Client: What is the target, and where does the binder sit?

Consultant: It is bS20, a protein of the bacterial small ribosomal subunit. The site is helical, with charged side chains surrounding a nonpolar patch.

Client: Here is the target sequence: MPHHKSAEKRVKTNEQRRQRNVAAKSRLRHALKTVRGATTRAQAEAAYREAVSVLDRTASKGIIKRETADRHKARLALFCQKLPS

And here is the starting minibinder: MSLYDRLLIAARELERVGRRDGIRGARELVELVEAARRAGPGSRSMLVQGARFVIAYLASQVRRSGNPRARRILRRARRIIAEA

Structure prediction before any mutation:
Amino acid sequence: MPHHKSAEKRVKTNEQRRQRNVAAKSRLRHALKTVRGATTRAQAEAAYREAVSVLDRTASKGIIKRETADRHKARLALFCQKLPS
Amino acid sequence: MSLYDRLLIAARELERVGRRDGIRGARELVELVEAARRAGPGSRSMLVQGARFVIAYLASQVRRSGNPRARRILRRARRIIAEA
Repeated sequence: MPHHKSAEKRVKTNEQRRQRNVAAKSRLRHALKTVRGATTRAQAEAAYREAVSVLDRTASKGIIKRETADRHKARLALFCQKLPS
Repeated sequence: MSLYDRLLIAARELERVGRRDGIRGARELVELVEAARRAGPGSRSMLVQGARFVIAYLASQVRRSGNPRARRILRRARRIIAEA
């Protein structure tokens, strides 16, 4: 049991960071799903721009590796190309 | 020979050379370059950017592999795509 306020603050701050990382991963999954759920190329490309932004921010926070973000962006571009325009 | 033809040759060569080293991403690069070669102006920009992303992904794997042939091929691909 923490006896000092600084120890209690660190516990709460670590939990807040963990929850923010969970939320960031959830936003990323949603962004990827939105692209993959599109039925036209125009819809997918609009969602793609948002997914690229989310991937870049998620990588900048260190939550995913830059190379993971890069592979996602490349695969989504291929997905968009395969949809009817 | 077009930029896309030269880049495609490099991508296919990287796929062959990198196979036993577990280098992944070269197949995606082939697909992106083939698509970009066929694409109209509206889609081409996005596909070329996708190819740049895959090349960046490949760079870390090629570096880890220690395969000098793969490094030379990737360097060539980088020079070619810089013209796009």

Consultant: The binder's second and third helices face a surface that includes the target's Tyr48 and the stretch from Glu67 to Lys82. Every structure, gain, loss and neutral effect we discuss is a computed estimate, not a measurement.

Client: Each round makes a change to the binder's incumbent, the best design so far. What does arginine 64 to glutamine do?

Consultant: It is predicted to be harmless. Arg64, on the third helix, forms a salt bridge with the target's Glu67, while glutamine finds no lasting partner. The bridge appears dispensable, but the starting design stays.

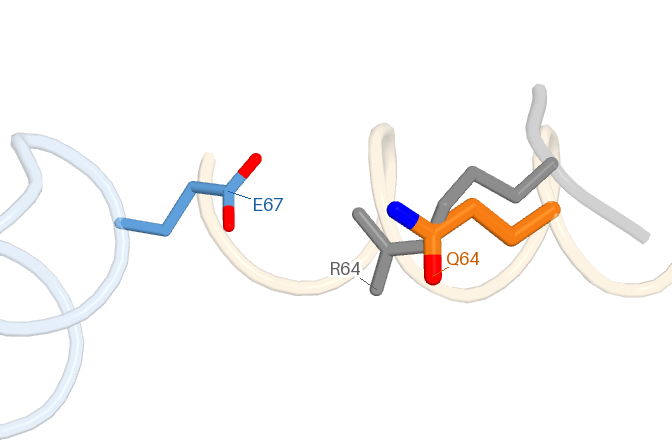
Arginine 64 to glutamine near the target's Glu67, with the old side chain gray, the new one orange and target residues blue. Only one of the repeated predictions is pictured each time, with dashes for its possible hydrogen bonds; the discussion ignores those that don't recur across predictions.

Client: And alanine 56 to isoleucine, on the same helix?

Consultant: That is predicted to diminish binding, so it is dropped. Both residues only graze the target's Asp70, and the binder's Glu28 gains packing against the target's Arg75. These contacts don't explain the loss.

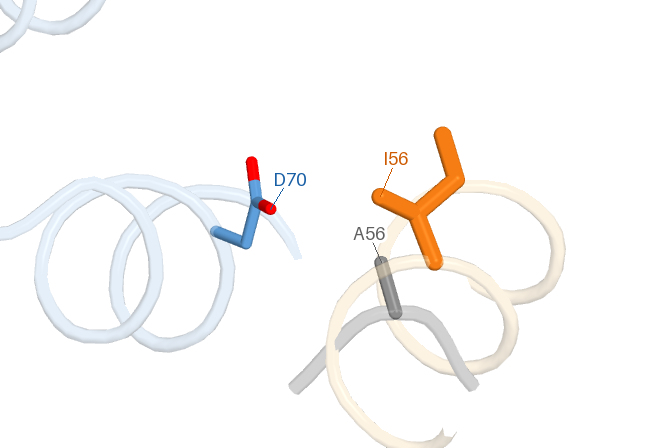
Alanine 56 to isoleucine, beside the target's Asp70.

Client: What about methionine 46 to tryptophan?

Consultant: The prediction is harmful, and methionine stays. Early in the third helix, Met46 nestles against the target's Glu45, Tyr48, Ala77 and Cys80. Tryptophan trades Ala77 for Gln81. Other contacts shift too: the binder's Leu47 leaves Gln81, and its Tyr57 loses a hydrogen bond to the target's Arg71. The bulky rings may unsettle the fit.

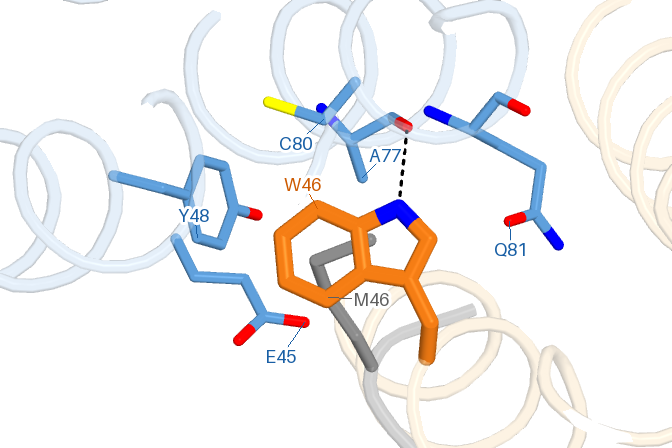
Methionine 46 to tryptophan, among the target's Glu45, Tyr48, Ala77, Cys80 and Gln81.

Client: How does phenylalanine 53 to arginine fare?

Consultant: It is predicted to diminish binding and is not kept. Phe53, midway along the third helix, rests on the target's Asp70 and Lys73. Arginine retains that packing and hydrogen-bonds to the target's Tyr48, but brings positive charge close to Lys73, a plausible cost. The binder also loses its Met46 contact with Cys80 and its Arg64 salt bridge.

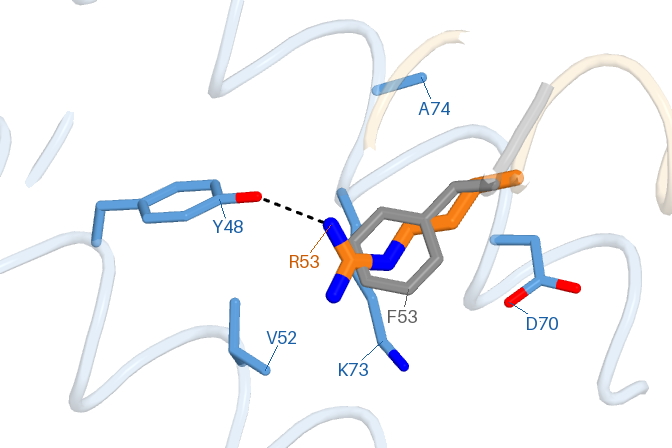
Phenylalanine 53 to arginine, near the target's Tyr48, Asp70 and Lys73.

Client: What happens with tyrosine 57 to glutamate?

Consultant: This is predicted to be very harmful, so tyrosine remains. One turn beyond position 53, Tyr57 lies against the target's Glu67 and Arg71 and hydrogen-bonds to the latter. The variant has no reliable modelled placement, so its contacts are unknown. Losing the ring's broad surface may be responsible.

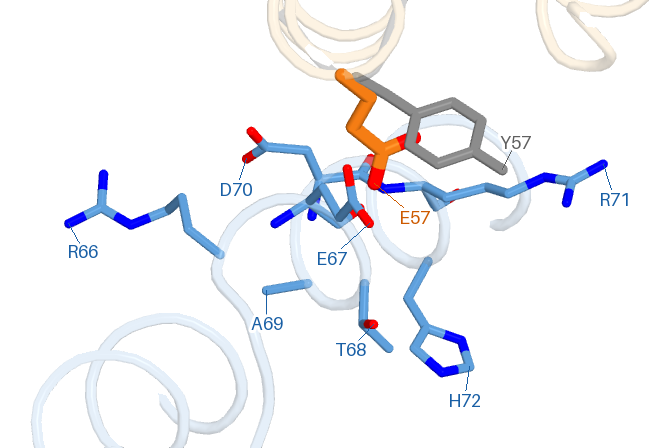
Tyrosine 57 to glutamate, overlaid on the earlier design's pose near the target's Glu67, Asp70 and Arg71.

Client: And phenylalanine 53 to tyrosine?

Consultant: It is predicted to boost binding, and Tyr53 enters the incumbent. The ring still covers the target's Asp70 and Lys73 and now reaches Ala74 too. That wider packing may account for the gain, and a hydroxyl is reasonable in such polar surroundings.

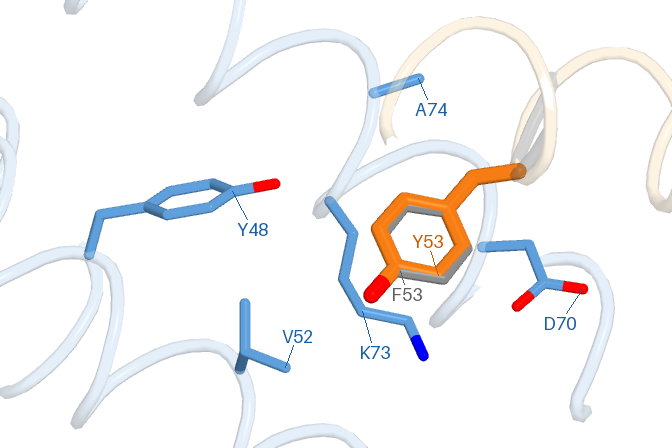
Phenylalanine 53 to tyrosine, against the target's Asp70, Lys73 and Ala74.

Client: What of tyrosine 53 to tryptophan?

Consultant: The predicted effect is neutral, and tyrosine stays. Tryptophan touches the same target residues, while the binder's Ala35 leaves Gln81 and its Ser60 loses a hydrogen bond to Glu67. A larger ring seems to fit without adding anything.

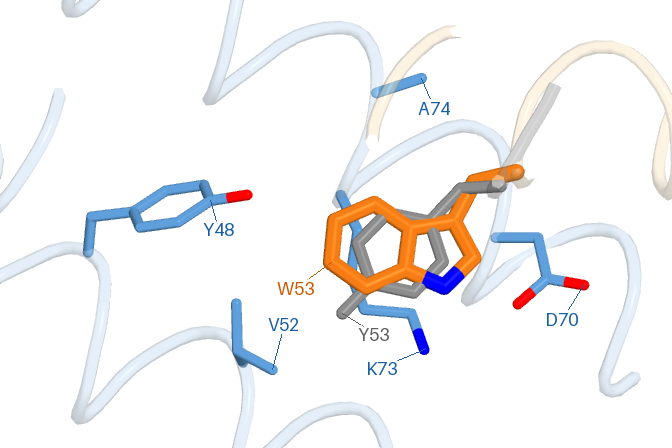
Tyrosine 53 to tryptophan, against the target's Asp70, Lys73 and Ala74.

Client: On the second helix, how about leucine 32 to glutamine?

Consultant: It is predicted to be harmless, but is not adopted. Leu32 leans on the target's Leu78. Glutamine does too, adding hydrogen bonds to the target's Gln81 and Ala74 backbone. Meanwhile, binder contacts around Gln81 reshuffle and Tyr53 leaves Asp70, so gains and losses may cancel.

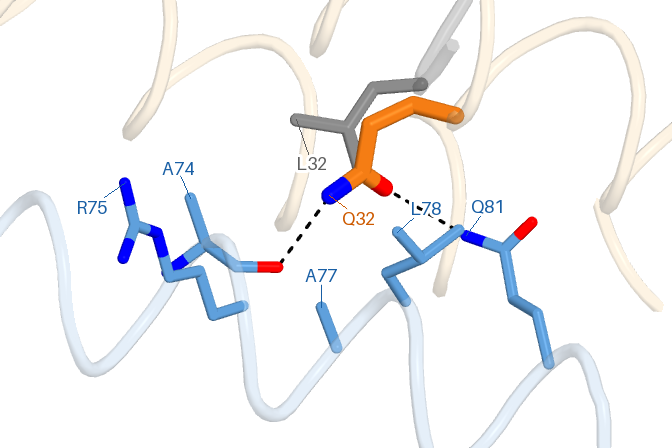
Leucine 32 to glutamine, near the target's Ala74, Leu78 and Gln81.

Client: What does methionine 46 to asparagine do?

Consultant: It is predicted to diminish binding sharply and is discarded. Methionine's packing against the target's Glu45, Tyr48, Ala77 and Cys80 gives way to a hydrogen bond with Glu45, and the binder's Ala35 leaves Gln81. A short polar group probably cannot cover this largely nonpolar patch.

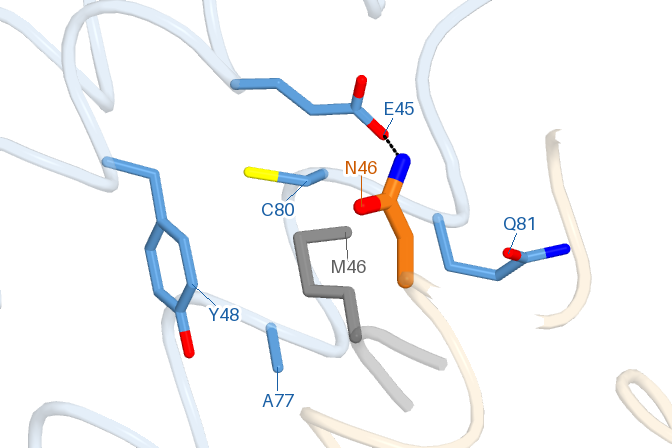
Methionine 46 to asparagine, among the target's Glu45, Tyr48, Ala77 and Cys80.

Client: And glutamate 28 to aspartate?

Consultant: The change is predicted to be helpful and is carried forward. From the second helix, Glu28 forms salt bridges with the target's Arg71 and Arg75, whereas aspartate keeps only Arg75. Losing a bridge hardly explains a gain, though a shorter side chain has less freedom to give up on binding.

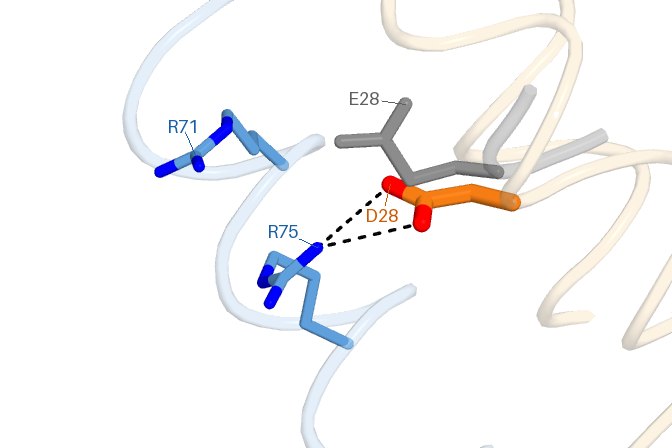
Glutamate 28 to aspartate, facing the target's Arg71 and Arg75.

Client: How about valine 54 to alanine?

Consultant: This is predicted to boost binding, so Ala54 joins Tyr53 and Asp28 in the incumbent. By now Val54, on the third helix, only brushes the target's Ala74, as does alanine, and the binder's Tyr53 loses its Asp70 contact. The contacts offer no explanation; alanine's stronger preference for helices might contribute.

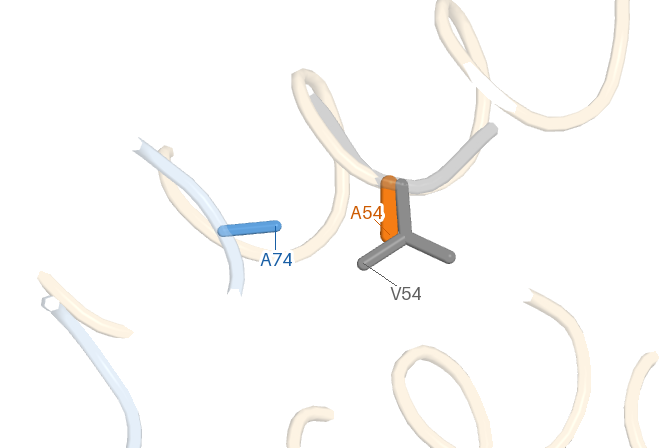
Valine 54 to alanine, opposite the target's Ala74.

Client: What is the effect of tyrosine 57 to lysine?

Consultant: It is predicted to be severely harmful, and the incumbent stands. Lysine lies against the target's Glu67 and Arg71 just as tyrosine does, although the binder's Ser60 loses touch with Glu67. Since either charge fares badly here, the flat, uncharged ring is probably what matters.

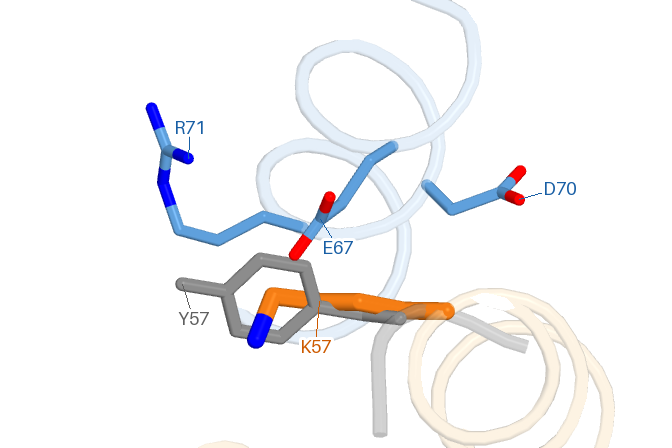
Tyrosine 57 to lysine, near the target's Glu67, Asp70 and Arg71.

Client: And arginine 64 to leucine?

Consultant: Predicted binding is about unchanged, so arginine stays. The salt bridge to the target's Glu67 disappears, and nonpolar leucine makes no stable contact in its place.

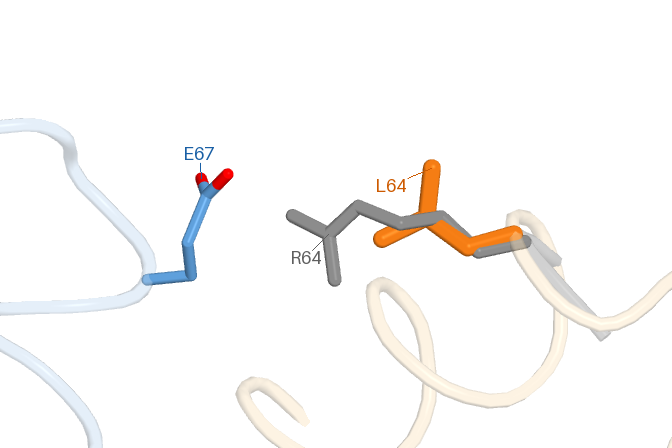
Arginine 64 to leucine, near the target's Glu67.

Client: Arginine 64 to asparagine?

Consultant: It too is predicted to be harmless, and is not kept. The short amide gives up the bridge to the target's Glu67 without finding another partner.

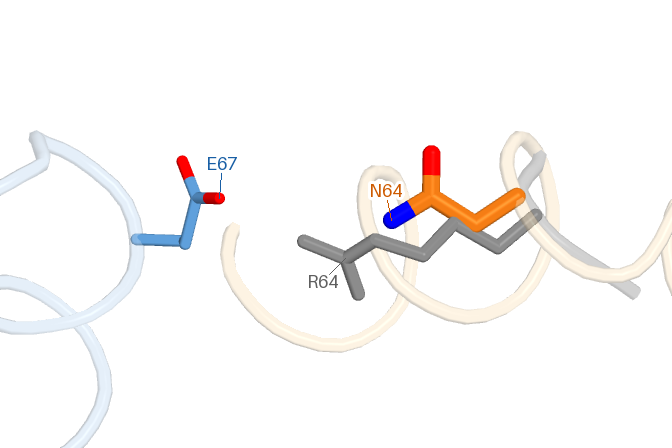
Arginine 64 to asparagine, near the target's Glu67.

Client: What about arginine 64 to methionine?

Consultant: Again the prediction is neutral and the incumbent holds. Though long and flexible, methionine has no persistent contact with the target's Glu67 or its neighbors. That bridge may be worth little because it sits at the rim, where water competes for charges.

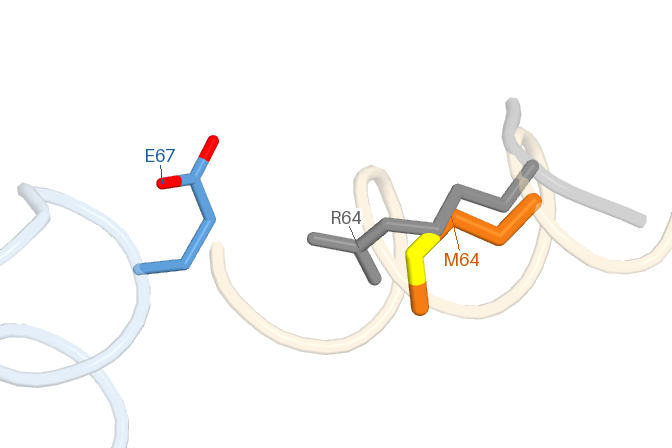
Arginine 64 to methionine, near the target's Glu67.

Client: How does aspartate 28 to asparagine compare?

Consultant: It is predicted to be harmless, with aspartate retained. Asp28 pairs with the target's Arg75 and rests on Leu78, while asparagine only skims them. This suggests that short length matters more here than charge.

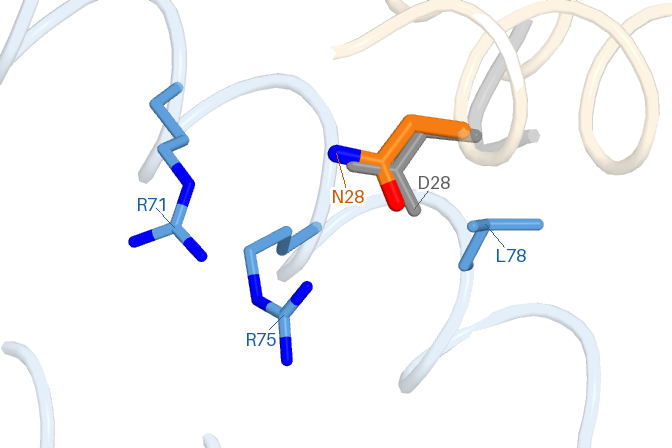
Aspartate 28 to asparagine, near the target's Arg71, Arg75 and Leu78.

Client: And glutamate 31 to tyrosine?

Consultant: That is predicted to leave binding much the same, so it is not adopted. Glu31, on the second helix, packs against the target's Leu78 and forms a salt bridge with Lys82. Tyrosine keeps only the packing, so either the bridge contributes little or the ring compensates.

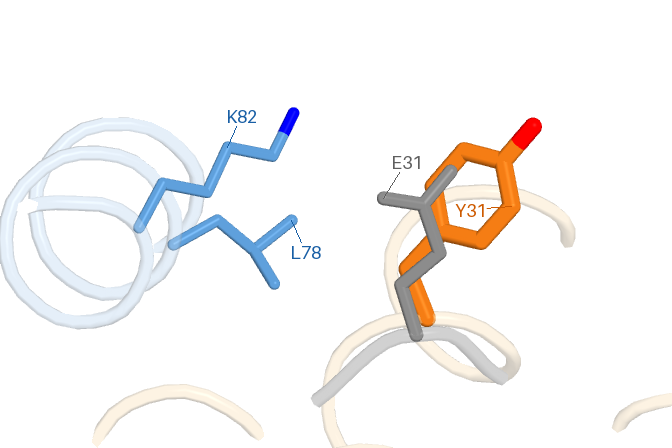
Glutamate 31 to tyrosine, beside the target's Leu78 and Lys82.

Client: What does methionine 46 to phenylalanine do?

Consultant: The swap is predicted to be harmless, and methionine remains. In this incumbent, Met46 touches the target's Glu45, Tyr48 and Cys80; phenylalanine keeps those and adds Ala77. The patch seems to accept a nonpolar side chain somewhat smaller than tryptophan.

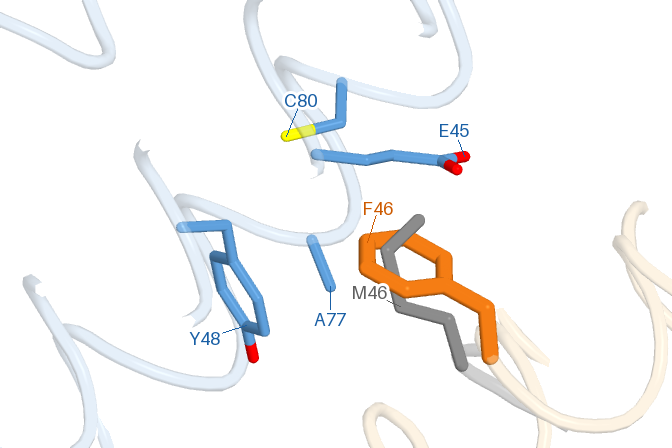
Methionine 46 to phenylalanine, among the target's Glu45, Tyr48, Ala77 and Cys80.

Client: And alanine 56 to valine?

Consultant: It is predicted to diminish binding, so alanine stays. Ala56 now sits against the target's Asp70, and so does valine, leaving no contact difference to blame. Like isoleucine, valine branches close to the backbone, which may strain the helix or crowd its neighbors.

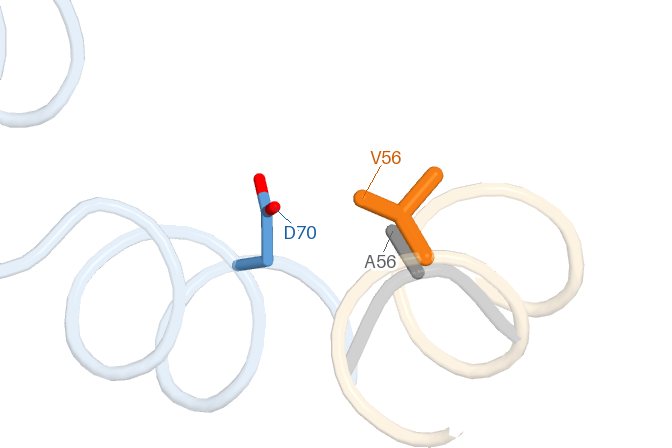
Alanine 56 to valine, beside the target's Asp70.

Client: Which design comes out best overall?

Consultant: The one combining glutamate 28 to aspartate, phenylalanine 53 to tyrosine and valine 54 to alanine. It is predicted to bind far better than the start, with a confidently modelled interface.

Its sequence is: MSLYDRLLIAARELERVGRRDGIRGARDLVELVEAARRAGPGSRSMLVQGARYAIAYLASQVRRSGNPRARRILRRARRIIAEA

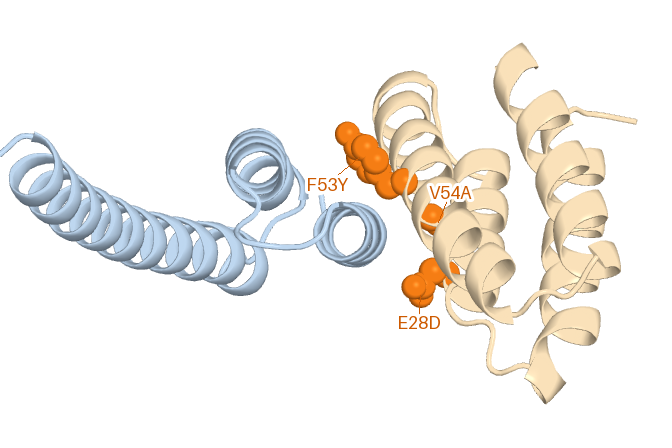
The final complex, with the target pale blue, the binder pale orange and side chains that differ from the start as orange spheres.

Client: So what does this target want from a binder?

Consultant: The predictions favor an interface carried by binder positions 46, 53 and 57. Position 46 suits methionine or phenylalanine against the target's Tyr48 and Cys80. Position 53 suits tyrosine or tryptophan over the target's Lys73 and Ala74, and 57 does best with tyrosine across its Glu67 and Arg71. Around them, the predictions prefer alanine at 54 and 56, and aspartate or asparagine at 28, near the target's Arg75.

There is more freedom at binder positions 31 and 32, beside the target's Leu78, and at 64, and the salt bridges look individually dispensable. The predictions argue against asparagine or tryptophan at 46, arginine at 53, valine or isoleucine at 56, and a charge of either sign at 57.